The target is a nucleotidyltransferase domain-containing protein from unclassified Roseovarius.

Target sequence: MSAVAMPRRHGAPDSERAALLATLPRPMQRLIAALASGVNPQAIDIFGSRVTGLARTGSDIDLILLIPGAKVDIDTRKEAGAITCNSHVGADVLLVTEAQFKARTAAPLSFLGSIKPKQVF

Starting minibinder: MPEYDEEVFQSFREMAEENRESARRHERDGRGERIVLKFAFSVAFEYGLTKEEKRELYRRFREIFREVIN

Every structure and every effect on binding described here is a computational prediction, and none has been measured.

The first mutant of the binder combines Glu27Asp, Arg34Glu and Tyr47Phe, and it underperforms the starting design in silico. Glu27 has no steady partner, but Arg34 forms a salt bridge with the target's Asp60, and Tyr47 hydrogen-bonds to the target's Arg77. The substitutions reverse that charge and remove the hydroxyl. The mutant cannot be placed reliably, so its own contacts are unknown, and the starting design remains the current lead.

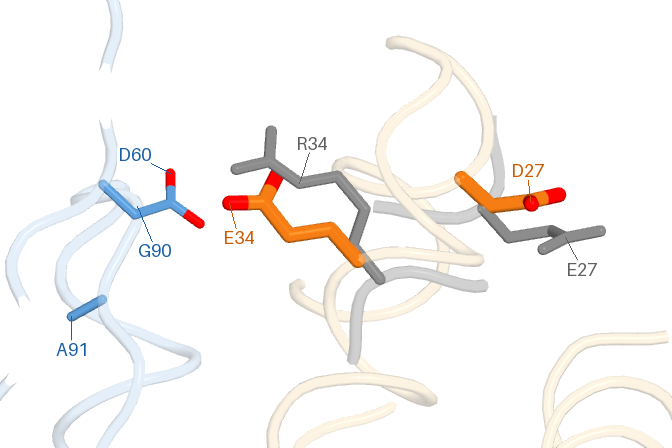
Arg34Glu and Glu27Asp near the target's Asp60, Gly90 and Ala91, with old side chains gray, new ones orange and target residues blue. Here and below, any dashes link polar atoms that lie close in one sampled model; the text follows the consensus of the predictions, so the two can differ.

With Glu14Trp, Met15Asp and Phe45Gln, the modelled interface deteriorates sharply, leaving no trustworthy pose. In the lead, Glu14 pairs with the target's Lys78, Met15 lies over its Gly81 and Ala82, and Phe45 sits among its Leu94, Val96, Phe111 and Leu112. Putting polar groups on these largely nonpolar surfaces probably costs packing.

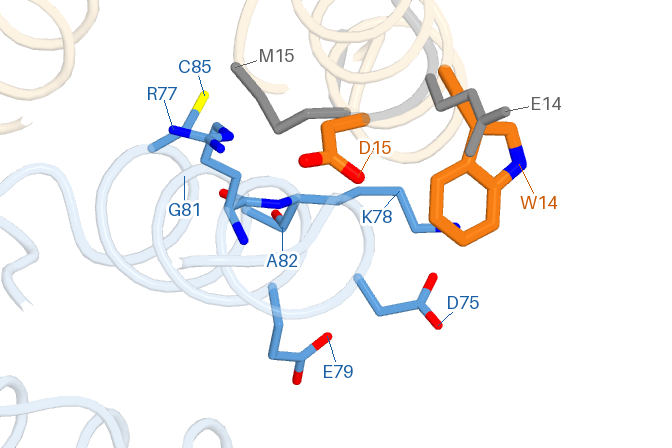
Met15Asp and Glu14Trp, laid onto the earlier pose, near the target's Lys78, Gly81 and Ala82.

A mutant carrying Glu18Ala, Lys38Asp and Glu46Leu is expected to be a much weaker binder. All three original residues form salt bridges to the target: Glu18 with Lys78, Lys38 with Asp60 and Asp92, and Glu46 with Arg77. No dependable complex emerges, but the replacements cannot keep those pairings, and Asp38 would face like charges.

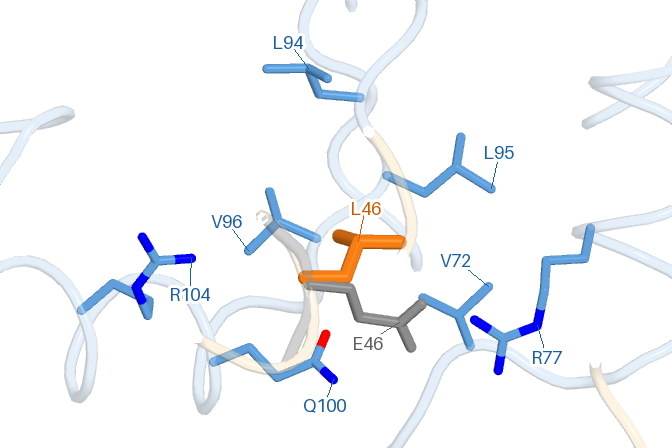
Glu46Leu, laid onto the earlier pose, near the target's Val72, Arg77 and Gln100.

Ser11Ala, Glu18Asp and His26Tyr together underperform in silico, with an uncertain binding mode. The lead's Ser11 rests against the target's Ile74 and Arg77, while His26 hydrogen-bonds to its His88 and Cys85 backbone. Tyrosine may fit that site poorly, or the shorter Asp18 may struggle to reach the target's Lys78.

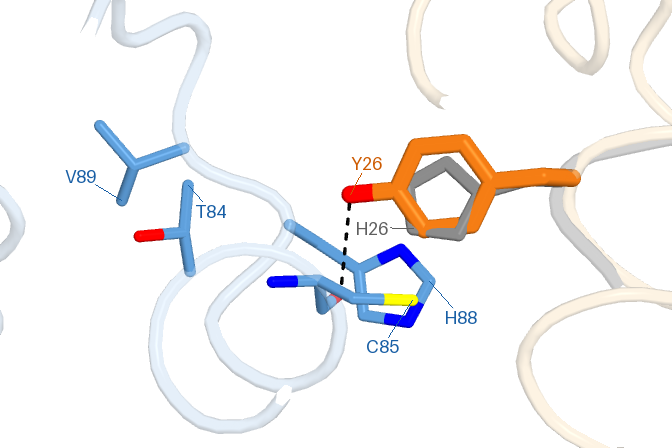
His26Tyr beside the target's Thr84, Cys85 and His88.

The combination of Glu18Lys, Arg34Glu and Ser42Asn makes the modelled interface far worse and its geometry unresolved. Both charge reversals could turn attraction into repulsion, at the target's Lys78 and Asp60 respectively. Also lost is Ser42, which hydrogen-bonds to the backbone of Val93 on a target strand.

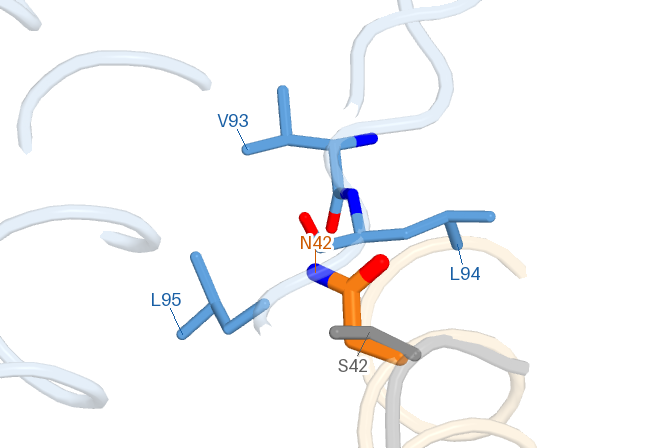
Ser42Asn, laid onto the earlier pose, beside the target's Val93, Leu94 and Leu95.

Next come Asp5Ala, Arg34Trp and Ser42Thr, which underperform by a wide margin in silico. Asp5 and Arg34 give up the charges that pair with the target's Lys71 and Asp60. Threonine keeps a hydroxyl, but its branch may be awkward against the target strand. Without a credible pose, these explanations remain tentative.

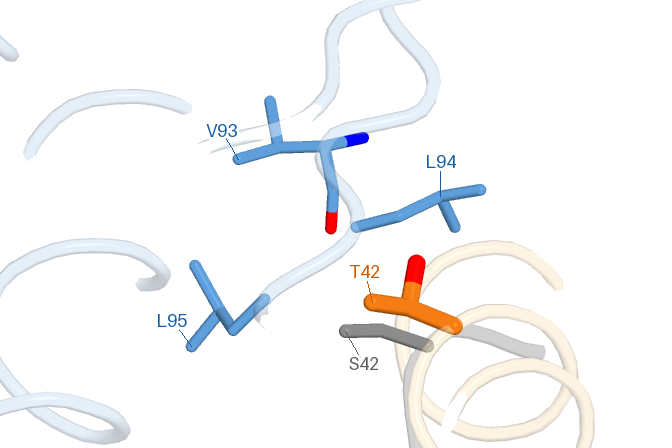
Ser42Thr, laid onto the earlier pose, beside the target's Val93, Leu94 and Leu95.

Much weaker binding is predicted for Asp5Gly, Glu7His and Ser22Asp. The first two remove the acids that engage the target's Lys71. The third puts a charge where serine hydrogen-bonds to the target's Cys85, Asn86 and His88. This mutant also finds no settled position.

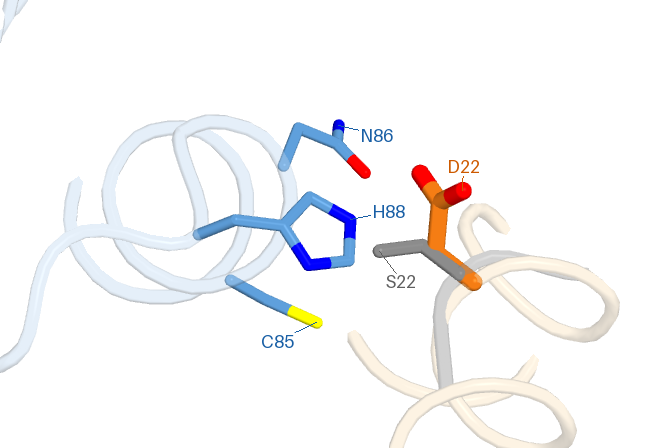
Ser22Asp, laid onto the earlier pose, near the target's Cys85, Asn86 and His88.

When Val8Phe, Glu14Trp and Glu46Asp are introduced, the modelled interface deteriorates and the pose is unreliable. Bulky rings replace a valine touching the target's Arg77 and a glutamate paired with its Lys78. Asp46 keeps its charge but is a methylene shorter, perhaps too short to pair well with that arginine.

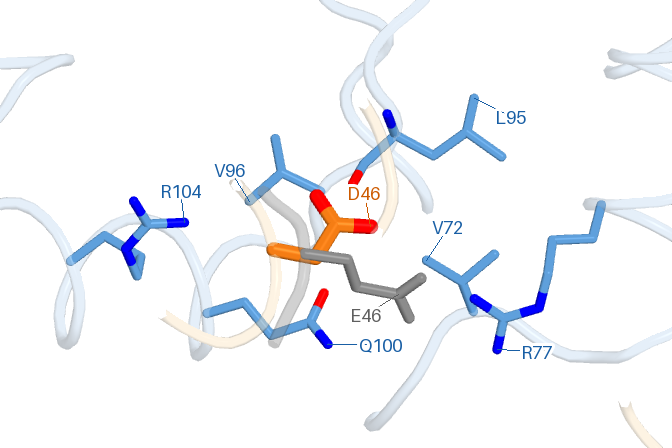
Glu46Asp, laid onto the earlier pose, near the target's Val72, Arg77 and Gln100.

The mutant with Glu7Arg, Arg34Tyr and Glu46Asp is expected to bind more weakly. Arg7 would bring a positive charge toward the target's Lys71, Tyr34 cannot form a salt bridge with the target's Asp60, and the acid at 46 is again shortened. No convincing complex is available to distinguish these effects, and the starting design still leads.

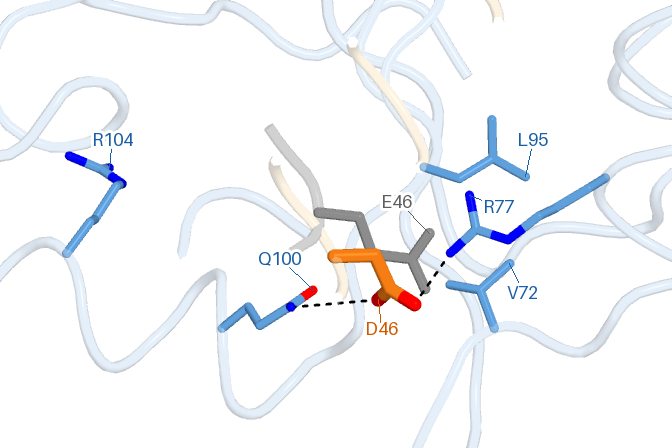
Glu46Asp near the target's Val72, Arg77 and Arg104.

With Ser11Ala, Phe41Arg and Gly48Asp, the modelled interface improves greatly, and this mutant becomes the current lead. Phe41 lay against the target's Asp92 and Leu94, whereas Arg41 forms a salt bridge with Asp92. In a binder loop, Asp48 pairs with the target's Arg104, which glycine only grazed. Ala11 makes light contact with the target's Ile74 and Lys78, and the binder's Lys38 gains a hydrogen bond to the target's Ala91 backbone. Better charge matching is a plausible cause, though no substitution is tested alone.

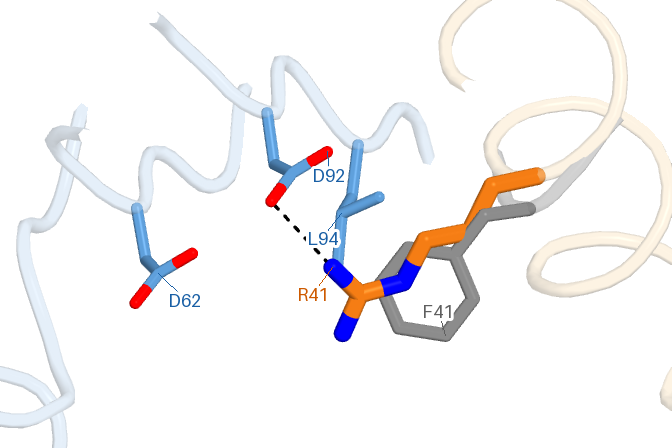
Phe41Arg beside the target's Asp62, Asp92 and Leu94.

Applied to this lead, His26Gln, Arg41Lys and Asp48Gly outperform it in silico and are carried forward. Lys41 keeps the salt bridge to the target's Asp92 and also packs against it. Gln26 keeps the hydrogen bond to the target's Cys85 backbone but lets go of His88, and Gly48 gives up the pairing with the target's Arg104. Meanwhile the binder's Glu7, Val8 and Gln10 pick up contacts with the target's Lys71, Arg77 and Ile74. These mixed changes do not clearly explain the gain, but they suggest that the His88 and Arg104 pairings are dispensable.

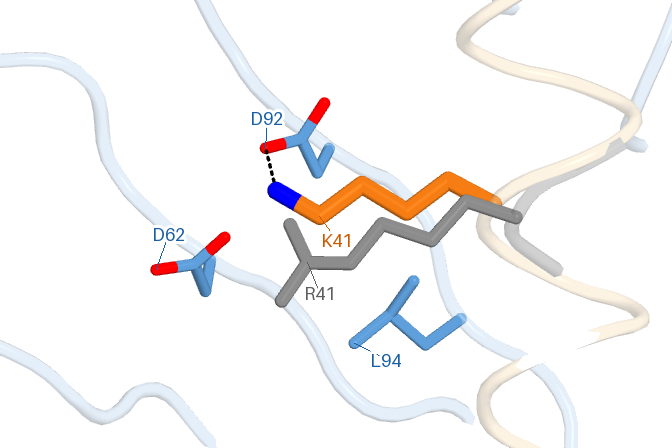
Arg41Lys beside the target's Asp62, Asp92 and Leu94.

Glu18Gly, Gln26Leu and Lys41Arg yield what is expected to be a far weaker binder, with no reliable pose. Glycine removes the salt bridge to the target's Lys78 and may loosen the binder's first helix, while leucine cannot hydrogen-bond to the target's Cys85. Arg41 served in an earlier lead, making it a less likely cause.

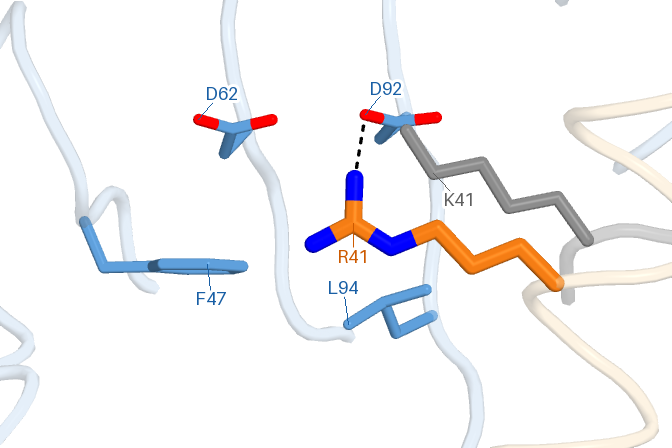
Lys41Arg near the target's Phe47, Asp62, Asp92 and Leu94.

The modelled interface deteriorates markedly with Met15Leu, Gln26Leu and Gly48Asp, and the binder's placement becomes uncertain. Asp48 has been tolerated before, so suspicion falls on the leucines. One again removes the hydrogen bond at 26, and the other may follow the shallow surface at the target's Gly81 and Ala82 less well than flexible methionine.

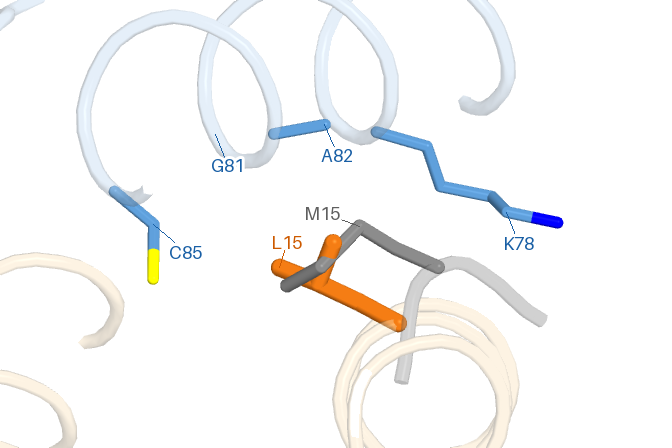
Met15Leu near the target's Lys78, Gly81, Ala82 and Cys85.

A mutant with Glu7Pro, Ile35Asn and Glu46Ala falls far below the lead in silico. Pro7 still touches the target's Ile74 but loses the salt bridge to Lys71, and proline may disturb the helix. Asn35 only brushes the target's Cys85, where isoleucine packed. Ala46 makes a backbone hydrogen bond to the target's Gln100 but loses both Val72 and Arg77. The binder's Val8, Gln10 and Ala11 also shed contacts, suggesting that the start of its first helix sits less snugly.

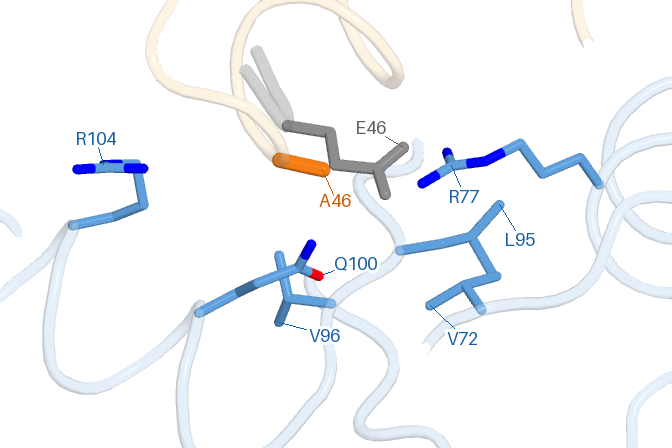
Glu46Ala near the target's Val72, Arg77 and Gln100.

Ser42Met, Tyr47Phe and Gly48Asp give a mutant expected to be a stronger binder, and it takes over as the current lead. Met42 trades serine's hydrogen bonds to the target backbone for packing against Arg77, Val93 and Leu95. Since asparagine and threonine appeared only in poorer mutants, this site may prefer a long, unbranched, nonpolar chain. Phe47 now packs against the target's Arg77 instead of hydrogen-bonding to it, and Asp48 regains the salt bridge to the target's Arg104. Both have also occurred in weaker predictions, so their value here is uncertain.

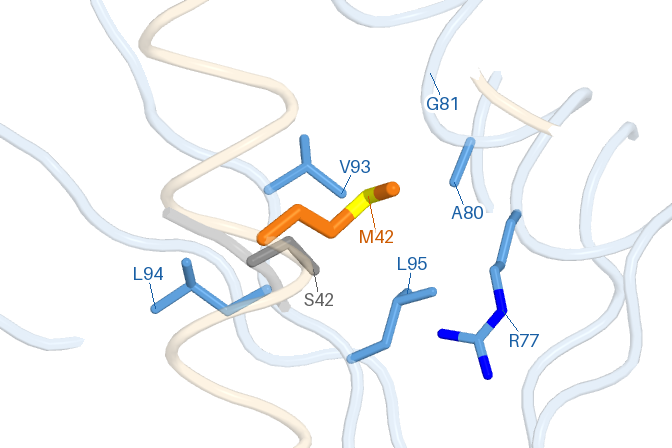
Ser42Met among the target's Arg77, Gly81, Val93 and Leu95.

With Met15Leu, Ser22Asn and Gln26Leu, the modelled interface deteriorates severely. Leu15 still covers the target's Gly81 and Ala82 but no longer reaches Cys85. Neither Asn22 nor Leu26 holds a steady contact, so their predecessors' hydrogen bonds to the target's Asn86 and Cys85 disappear, along with the bond from the binder's Asn19 to Asn86. This stretch of helix appears to lose its grip.

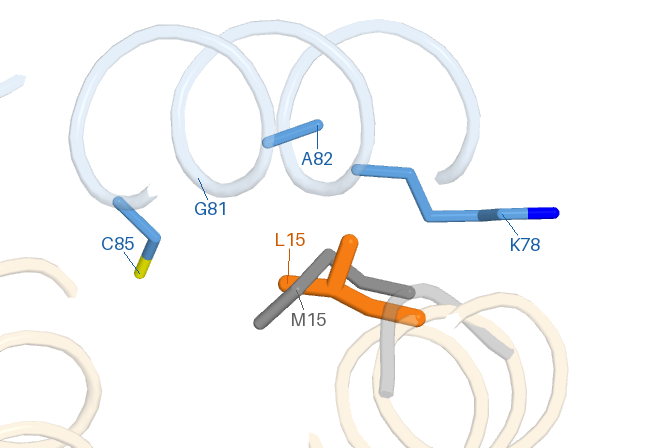
Met15Leu beside the target's Gly81, Ala82 and Cys85.

Glu7Asp, Glu14Arg and Met15Gln underperform badly in silico and give no dependable pose. Glu7 has only a glancing contact in this lead, so the other substitutions look more consequential. Arg14 would confront the target's Lys78 with a like charge, and Gln15 would put a polar amide on the patch that methionine covers.

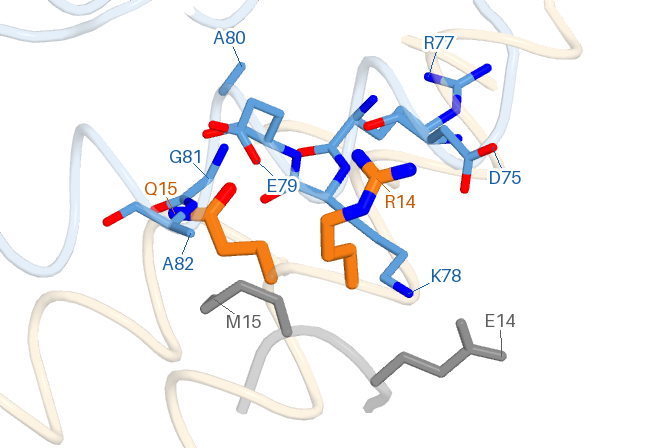
Met15Gln and Glu14Arg, laid onto the earlier pose, near the target's Lys78, Gly81 and Ala82.

The set Val8Tyr, Ala11Asp and Phe39Leu is predicted to bind much more weakly. All three original side chains pack around the target's Arg77, with Ala11 also touching Ile74 and Phe39 covering Gly81. The mutant's pose is unresolved, but added bulk, a partly buried charge and a missing ring could each spoil this fit.

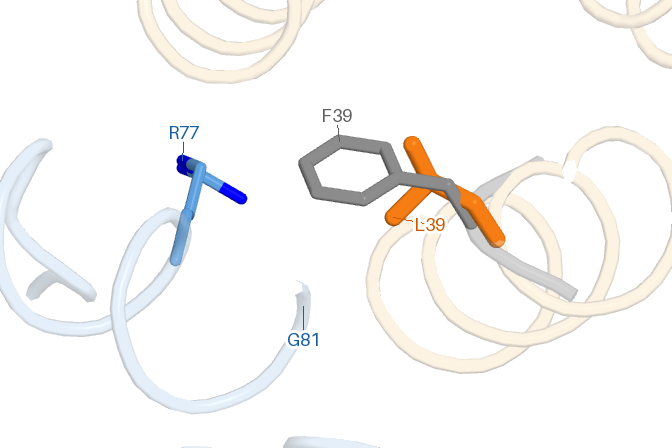
Phe39Leu, laid onto the earlier pose, beside the target's Arg77 and Gly81.

For Ala11Trp, Lys41Gln and Glu46Asp, the modelled interface is far poorer, with no well-defined placement. Tryptophan probably crowds the space alanine occupies against the target's Ile74 and Arg77. Neutral Gln41 cannot keep the salt bridges to the target's Asp62 and Asp92, and the acid facing Arg77 is shortened once more.

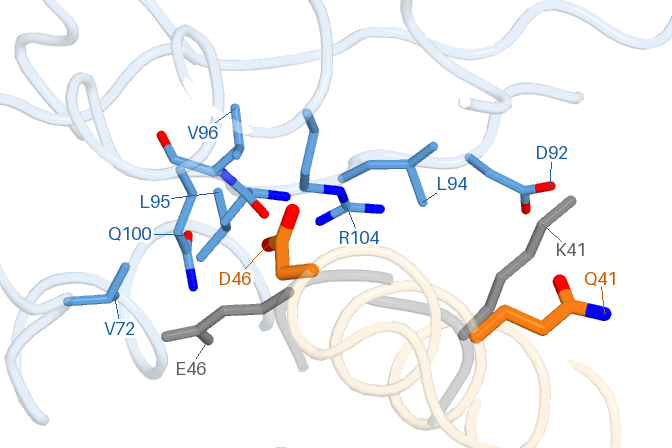
Glu46Asp and Lys41Gln, laid onto the earlier pose, near the target's Val72, Asp92, Leu94 and Gln100.

The best design overall is therefore the lead that acquired Met42. It carries Ser11Ala, His26Gln, Phe41Lys, Ser42Met, Tyr47Phe and Gly48Asp, has a confidently modelled interface, and far outperforms the starting design in silico.

Final sequence: MPEYDEEVFQAFREMAEENRESARRQERDGRGERIVLKFAKMVAFEFDLTKEEKRELYRRFREIFREVIN

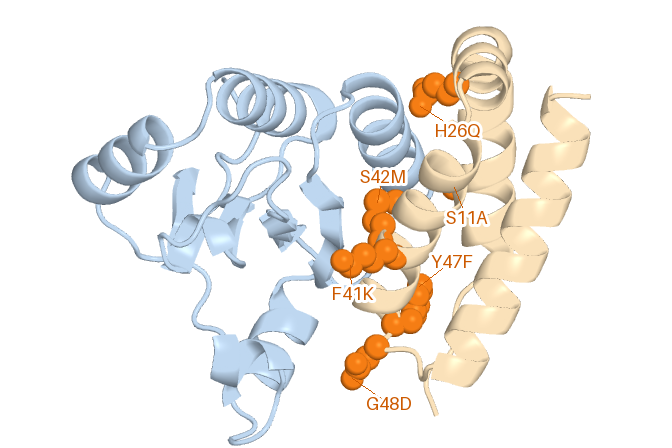
The final complex, with the target pale blue, the binder pale orange and side chains that differ from the start as orange spheres.

The predictions favor a two-helix binder that packs closely along the target's helix from Ile74 to Asn86 and its neighboring strand. On the binder, that means a small residue at 11, flexible methionines at 15 and 42, isoleucine at 35, and aromatic rings at 39 and 45, the latter against the target's Leu94, Phe111 and Leu112.

Around this packing, they favor matched charges: the binder's Glu14 and Glu18 for the target's Lys78, full-length Glu46 for its Arg77, and positive side chains at 38 and 41 for its acidic Asp92 and Asp62. An acid at binder position 48 can engage the target's Arg104 but seems optional. The binder's Asn19, Ser22 and Gln26 supply hydrogen bonds to the target's Cys85 and Asn86.

The changes to avoid, by these predictions, are reversing or removing the main charges, shortening Glu46, replacing Met15, putting bulk or charge at 11, and placing leucine at 26. Because every mutant carries several substitutions, each of these preferences is an inference from combined effects.